Substitutions in a nanobody designed against a Paraburkholderia surface-adhesin protein E-like domain

Target sequence: MKKRIVLAMLVASAVAQAAEWQVVSLDATVNSAIEKTMLKRHGSHVLVWERRDYAKLQFTRQGDAYDEALMREDIDCANDTMKFLSMKMTAGGKEVSSVDQETPTMQIQPDSLAYSVERAVCTP

Starting nanobody (VHH) sequence: QVQLQESGGGLVQAGGSLRLSCAASGRTSDIDYMGWFRQAPGTEREFVAAINTEFLNTYYADSVKGRFTISIDKAKNTVYLQMNSLKPEDTAVYYCAAIIVNFWNGNYYYWGQGTQVTVSS

Here is the predicted structure of the unmutated complex.
């Protein structure tokens, strides 16, 4: 499902709640959204799912090409740092690569995609 | 900082061939991929082809597979696009791209100025 998430909210009666995506960055190069129902808060840390839909094809160093990524992130709201816990990359709706190994912790930079996620999850 | 200079565009009859070139200069050691994108009036820039600068594996859009070939001369930091069996729908401005892989913010793209390719029927 490129560029669009269709939520069947019209019949959301007493069943388990569907995923709820909030767009946190939307521009000509990338759409980024976070999943609102599965946020996990532990001290100053927030665990969040992010989905990115790229206008420009993305490549891994190993030679995989993808246009969408689903990432699990650990945001430290107190120190303005983050790391990816896992990443799944897809092309045309099919998984082409995945990484389950955590990245090193990185300082969140102003005006980055990570900064948009941090603002969305670290506000009261 | 990376600068890219394209050449080789022009007017060609359908069924004909052109070869595009793109020379990279500046901080070229960080470039992970070089490639080509194209844009026709009123459309978004679309992927055409890319080559990994270290391992030389190649990628093509479905619309050009079997007709276009990407190659690289690593000593000259120059990528080529051999375009055969050209069709009117290949008419576009072709942009060279240099791509630096980055997982944190998405890949960084450097663009050339573009070179016009016009395929007449």
């Amino acid at each position: 499902m490129k560029k669009r998430i269709v939520l069947a909210m019209l019949v959301a009666s007493a069943v388990a709640q569907a995923a709820e995506w909030q767009v946190v960055s939307l521009d000509a190069t990338v759409n980024s959204a976070i999943e609102k129902t599965m946020l996990k808060r532990h001290g100053s840390h927030v665990l969040v799912w992010e989905r990115r839909d790229y206008a420009k094809l993305q490549f891994t160093r190993q030679g995989d090409a993808y246009d969408e990524a689903l990432m699990r992130e650990d945001i430290d709201c107190a120190n303005d740092t983050m790391k990816f816990l896992s990443m799944k990359m897809t092309a045309g709706g099919k998984e082409v690569s995945s990484v389950d190994q955590e990245t090193p912790t990185m300082q969140i930079q102003p005006d980055s995609l990570a900064y948009s996620v941090e603002r969305a999850v670290c506000t009261p | 900082q990376v600068q890219l200079q394209e050449s080789g565009g022009g007017l060609v009859q359908a069924g004909g061939s052109l070869r595009l070139s793109c020379a990279a200069s500046g901080r070229t050691s960080d470039i992970d991929y070089m490639g080509w994108f194209r844009q026709a009036p009123g459309t978004e820039r679309e992927f055409v082809a890319a080559i990994n600068t270290e391992f030389l594996n190649t990628y093509y859009a479905d619309s050009v597979k079997g007709r276009f070939t990407i190659s690289i001369d690593k000593a000259k930091n120059t990528v080529y696009l051999q375009m055969n069996s050209l069709k009117p729908e290949d008419t576009a401005v072709y942009y060279c791209a240099a791509i630096i892989v980055n997982f944190w913010n998405g890949n960084y793209y450097y663009w050339g100025q573009g070179t016009q390719v016009t395929v007449s029927s």

The site on the target comprised the strands and loops from R52 to A65, the strand residues M82, F84 and M87, the loop residues T103, M106 and S112, and the helical L113. Both chains are numbered sequentially, without an antibody numbering scheme. All structures and effects were computed rather than determined by experiment. Each step was compared with the baseline, the best design up to that point.

The first step, Y59->H with Y109->M, was predicted to hurt binding severely. In CDR2, binder Y59 had packed against target F59, G63 and A65 and hydrogen-bonded to the G63 backbone. In CDR3, binder Y109 had rested on target K56 and hydrogen-bonded to the L57 backbone. Histidine is shorter than tyrosine and methionine lacks its ring and hydroxyl, so either contact may have suffered, but the variant could not be placed reliably.

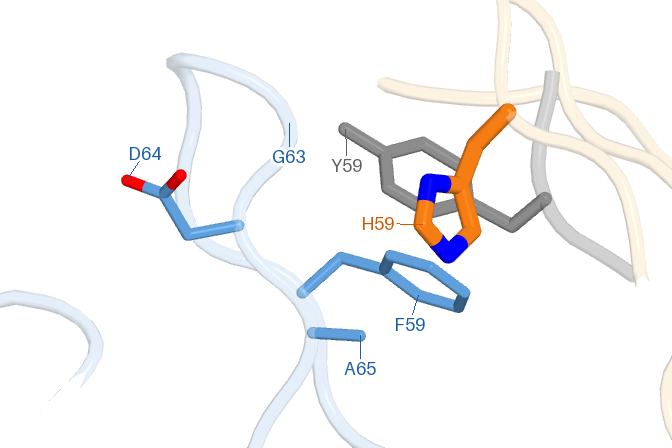
Binder Y59->H beside target F59, G63 and A65, with the old side chain in gray, the new one in orange and target residues in blue. Each close-up shows one of several predicted models, with close polar atoms joined by dashes; the discussion ignores those that don't recur across predictions.

For the binder carrying F55->Y and N107->S, the modelled association was strongly disfavored, and no dependable pose emerged. Binder F55 in CDR2 had only grazed target R61, whereas N107 in CDR3 had packed on target Q58 and hydrogen-bonded to both Q58 and the F59 backbone. Serine may have been too short to replace that amide.

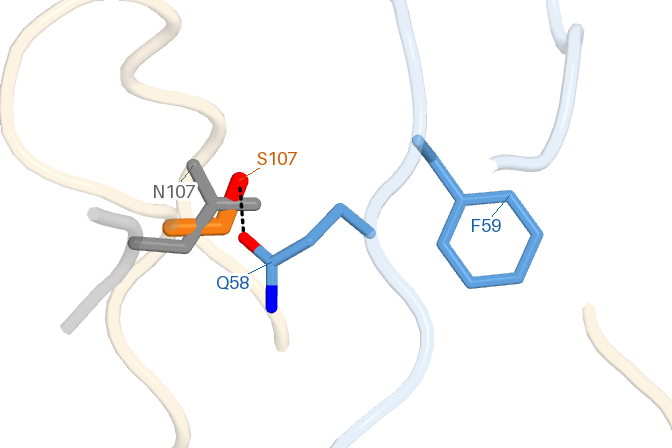
Binder N107->S beside target Q58 and F59.

In the G106->N, Y109->N variant, predicted recognition was far poorer, and the binding geometry was uncertain. Binder G106 in CDR3 had brushed target R52, Y54 and Q58. A side chain there may have strained the loop, while asparagine at 109 probably lacked the reach to span target K56 and L57.

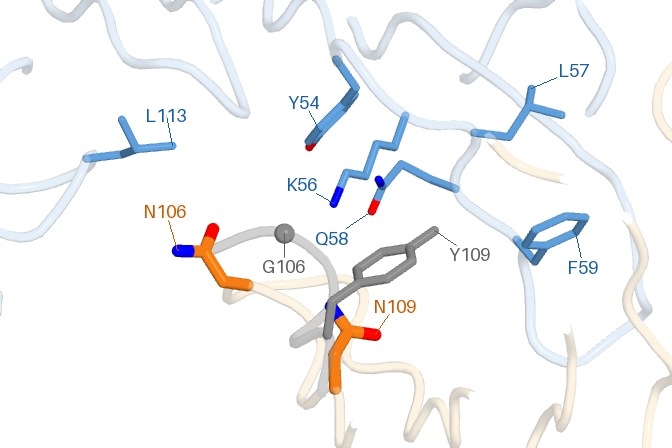
Binder G106->N and Y109->N near target Y54, K56, L57 and Q58.

W104->F with N107->Q gave a much worse predicted binder, with no trustworthy complex. Binder W104 in CDR3 had covered target M82, F84, T103 and M106, its backbone hydrogen-bonded to R52. Phenylalanine kept a smaller ring for this largely nonpolar patch, and glutamine lengthened the amide facing target Q58 and F59. Their effects could not be separated.

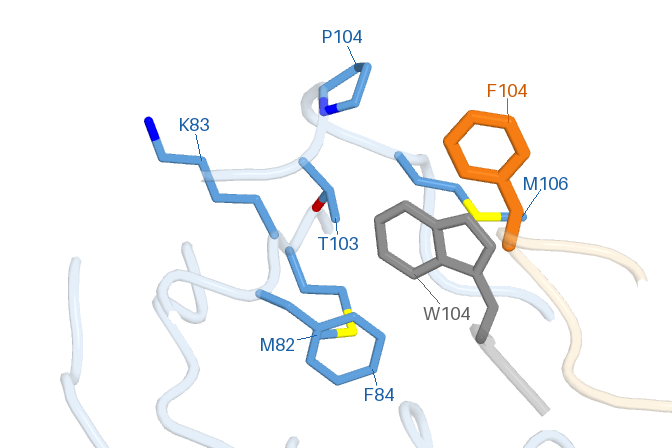
Binder W104->F, laid onto the baseline pose, near target M82, F84, T103 and M106.

With W104->E and N105->L swapped in, the binder was expected to be far weaker and could not be positioned with confidence. Binder N105 in CDR3 had made only glancing contact with target R52, S112 and L113. Glutamate was a plausible liability, since it put a charge where a ring had covered the target's methionines and phenylalanine.

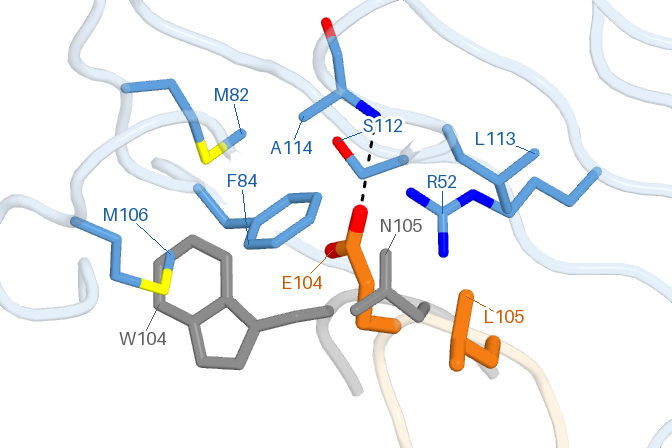
Binder W104->E and N105->L near target R52, M82, F84, M106, S112 and L113.

Introduced together, Y33->N and Y59->L produced a predicted gain in binding, and this variant became the baseline. At position 33 in CDR1, asparagine kept the packing on target F59 and the hydrogen bond to the T60 backbone but lost the one to G63. Binder L59 also gave up a bond to target G63 and only skimmed F59 and A65. Elsewhere, binder F55 and N57 gained packing and a hydrogen bond, respectively, at target Q62, while framework F47 lost contact with target F59 and W111 with K56. This exchange of contacts did not clearly explain the gain.

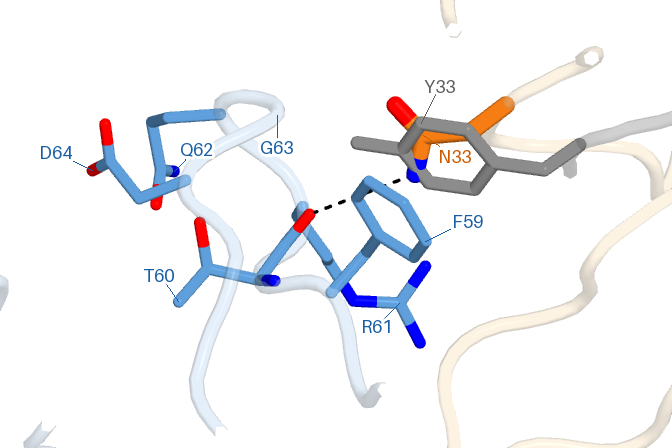
Binder Y33->N beside target F59, T60 and G63.

The next step, N52->Q with W104->Q, was predicted to impair binding greatly and yielded no credible pose. Binder N52 in CDR2 had hydrogen-bonded to the target R61 backbone and packed on G63. A longer amide may have fitted that loop poorly, and glutamine at 104 offered little to the nonpolar patch.

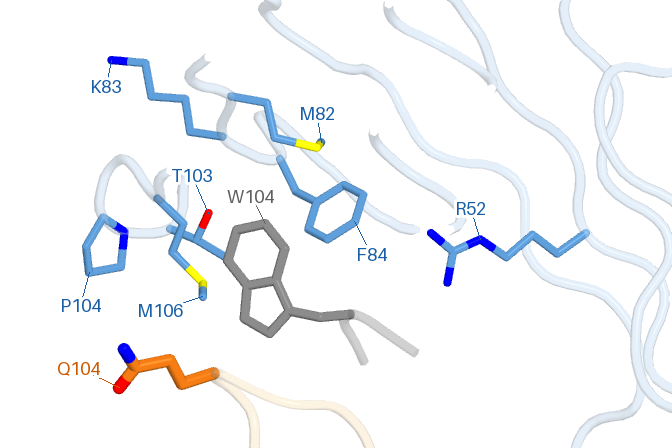
Binder W104->Q, laid onto the baseline pose, near target R52, M82, F84 and M106.

For the binder carrying D32->F and A50->M, the computed association was heavily disfavored, and its placement was unresolved. Phenylalanine could not form the salt bridge that D32 in CDR1 had made with target R61. Methionine may also have crowded target F59, against which the small A50 of CDR2 had packed.

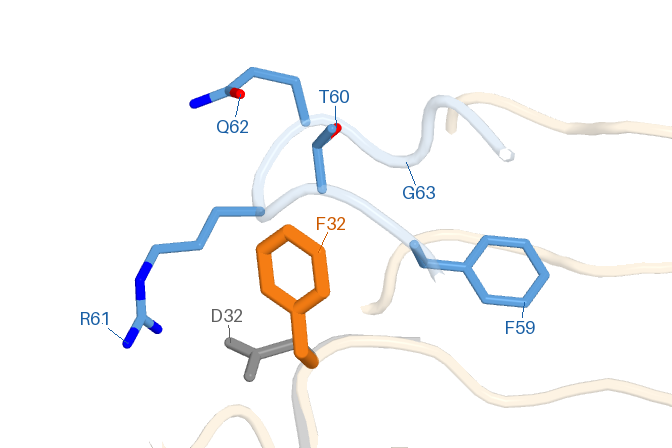
Binder D32->F, laid onto the baseline pose, near target F59, T60 and R61.

In the A50->S, Y109->L variant, modelled recognition was much poorer, with no reliable structure to inspect. Serine brought a polar hydroxyl next to the target F59 ring. Leucine preserved hydrophobicity beside target K56 but could not hydrogen-bond to the L57 backbone as tyrosine had.

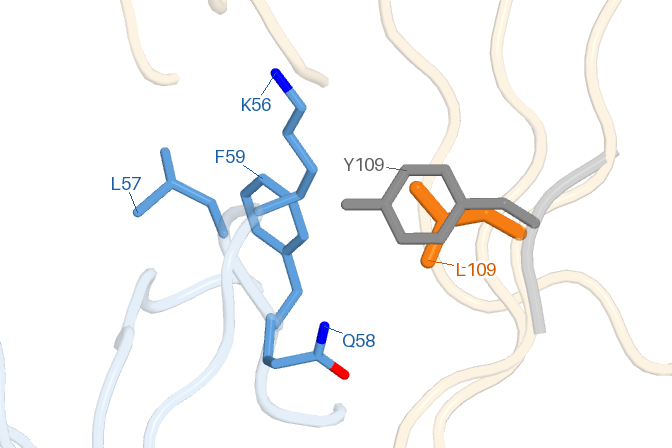
Binder Y109->L beside target K56 and L57.

W104->D with N105->S gave a worse predicted binder. Binder D104 kept the backbone hydrogen bond to target R52 but lost the packing on M82, F84, T103 and M106, and binder S105 made no steady contact. The backbone bond thus survived without a ring, and the uncovered patch was the likelier cost.

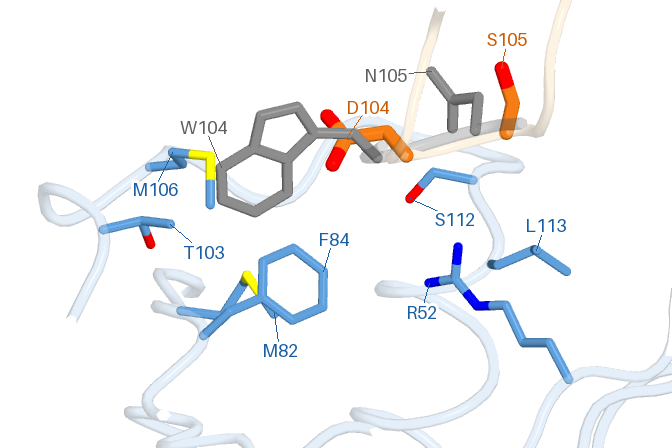
Binder W104->D and N105->S near target R52, M82, F84, M106 and S112.

With D32->R and G106->T swapped in, the binder was expected to be weaker. Binder R32 packed on target R61 and hydrogen-bonded to its backbone, but two nearby positive charges replaced the salt bridge. Binder T106 had no lasting contact, and the pose shifted. Binder V101 gained contacts with target F59 and R61, and N105 with T60, whereas binder F103 and W104 lost their backbone bonds to target R52 and F103 left M87. Charge repulsion or an altered CDR3 loop could have been responsible.

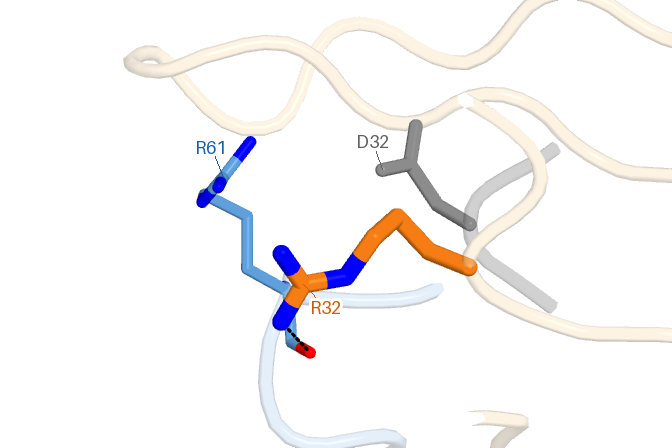
Binder D32->R beside target R61.

Introduced into the baseline, L59->P and Y109->F produced a predicted loss in binding. Binder P59, like leucine, touched the target only lightly. Binder F109 still packed on target K56 but, lacking the hydroxyl, lost the hydrogen bond to the L57 backbone. Binder F47 and W111 regained their contacts with target F59 and K56, and the bond from binder N57 moved from target Q62 to G63. The result suggested a role for the hydroxyl, although proline may have contributed.

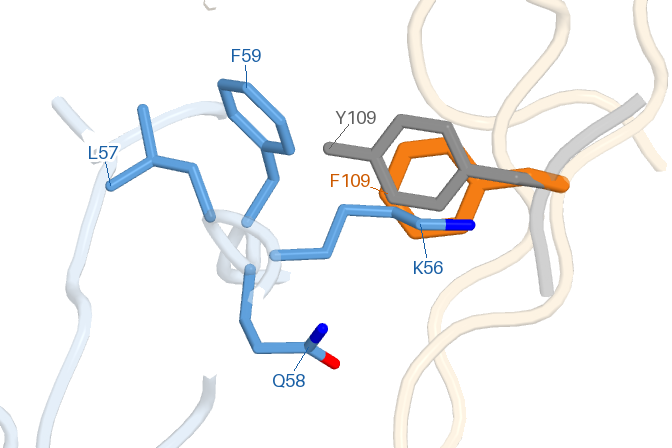
Binder Y109->F beside target K56 and L57.

The pair F55->I and Y109->E was predicted to damage binding badly, leaving the pose undetermined. Isoleucine replaced the binder ring that had packed on target Q62. Glutamate might have paired with target K56, but its carboxylate could neither supply a flat packing surface nor donate a hydrogen bond to L57.

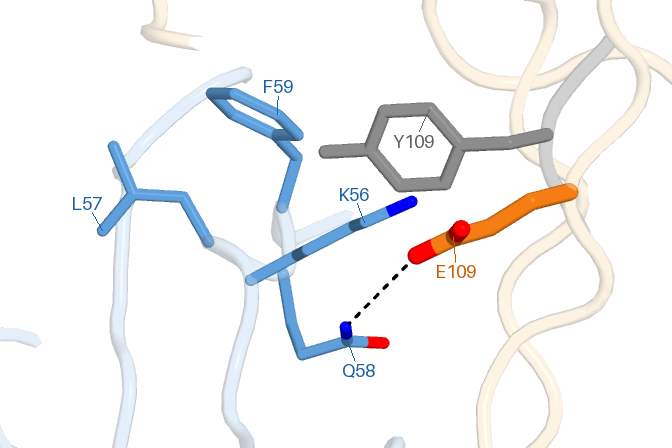
Binder Y109->E beside target K56 and L57.

For the binder carrying N33->Y and W104->Y, the predicted association was favored, and this variant became the baseline. The restored binder Y33 again hydrogen-bonded to the backbones of both target T60 and G63 while packing on F59. Binder Y104 kept the backbone bond to target R52 and the packing on M82, F84 and M106, losing only T103. Binder F47, L59 and V101 now also packed on target F59, while the contacts of binder F55 and N57 with target Q62 disappeared. Fuller enclosure of target F59 may have helped, but neither substitution could be credited alone.

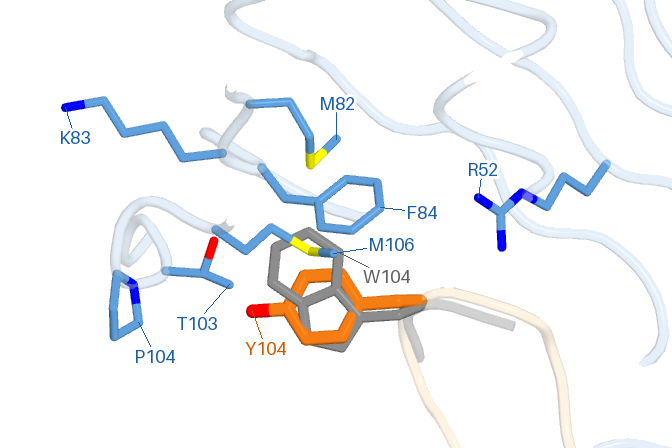
Binder W104->Y near target R52, M82, F84 and M106.

In the I99->S, G106->L variant, computed recognition was far poorer. Binder I99 in CDR3 had packed on target F59. The variant adopted a different pose, in which binder S99 packed on and hydrogen-bonded to target R61 and binder L106 lay against target M87. These new contacts apparently did not compensate for leaving the earlier arrangement.

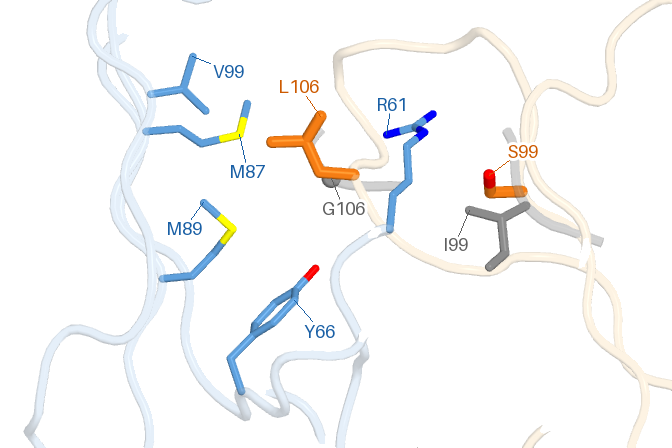
Binder I99->S and G106->L, with the old binder laid onto the new pose, near target R61 and M87.

N105->H with Y109->D gave a much worse predicted binder that could not be docked convincingly. Histidine changed a peripheral position near target R52, S112 and L113. Aspartate removed a tyrosine that by then packed on both target K56 and L57, which seemed the greater loss.

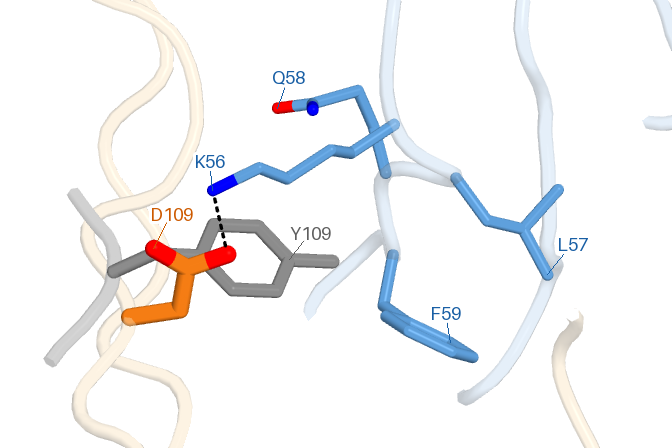
Binder Y109->D beside target K56 and L57.

With G106->V and Y109->H swapped in, the binder was expected to be much weaker, and no firm pose was found. Branched valine may have restricted the CDR3 loop. Histidine retained a ring but was probably too short to reproduce the tyrosine's bond to the target L57 backbone.

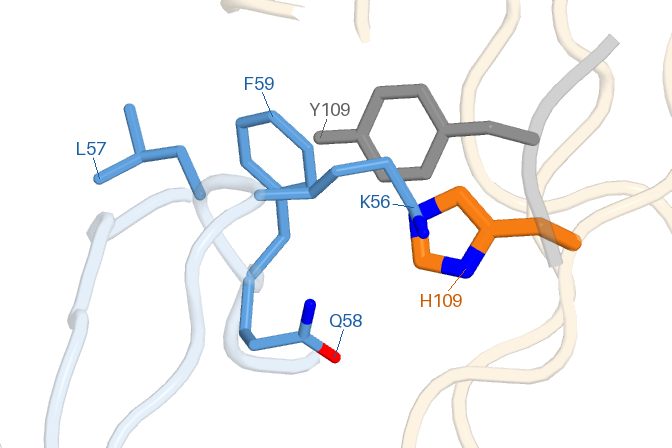
Binder Y109->H beside target K56 and L57.

The best design overall came from the N33->Y, W104->Y step and differed from the start only by Y59->L and W104->Y. It was predicted to bind better than the start, with moderate confidence in the modelled interface.

Final nanobody sequence: QVQLQESGGGLVQAGGSLRLSCAASGRTSDIDYMGWFRQAPGTEREFVAAINTEFLNTLYADSVKGRFTISIDKAKNTVYLQMNSLKPEDTAVYYCAAIIVNFYNGNYYYWGQGTQVTVSS

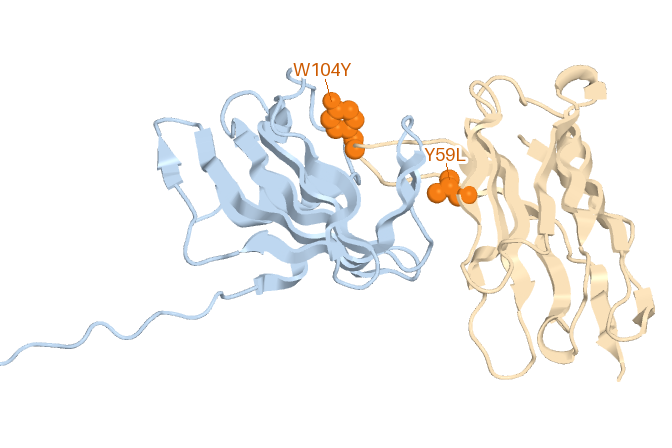
The final complex, with the target in pale blue, the binder in pale orange and the side chains that differ from the start as orange spheres.

The predictions favored enclosing target F59 with nonpolar and aromatic side chains, supplied by binder Y33, F47, A50, L59, I99 and V101. They also favored covering target M82, F84, M87 and M106 with the rings of binder F103 and a tyrosine or tryptophan at 104, whose backbones bonded to target R52. The preferred polar partners were binder D32 for target R61, the short amide of N107 for target Q58 and the F59 backbone, and Y109, with both ring and hydroxyl, for target K56 and L57.

Every variant that replaced binder D32, A50, G106, N107 or Y109, or put an acid or amide at 104, was predicted to bind less well. Such changes appeared best avoided, although substitutions were always made in pairs and their individual effects remained inferences.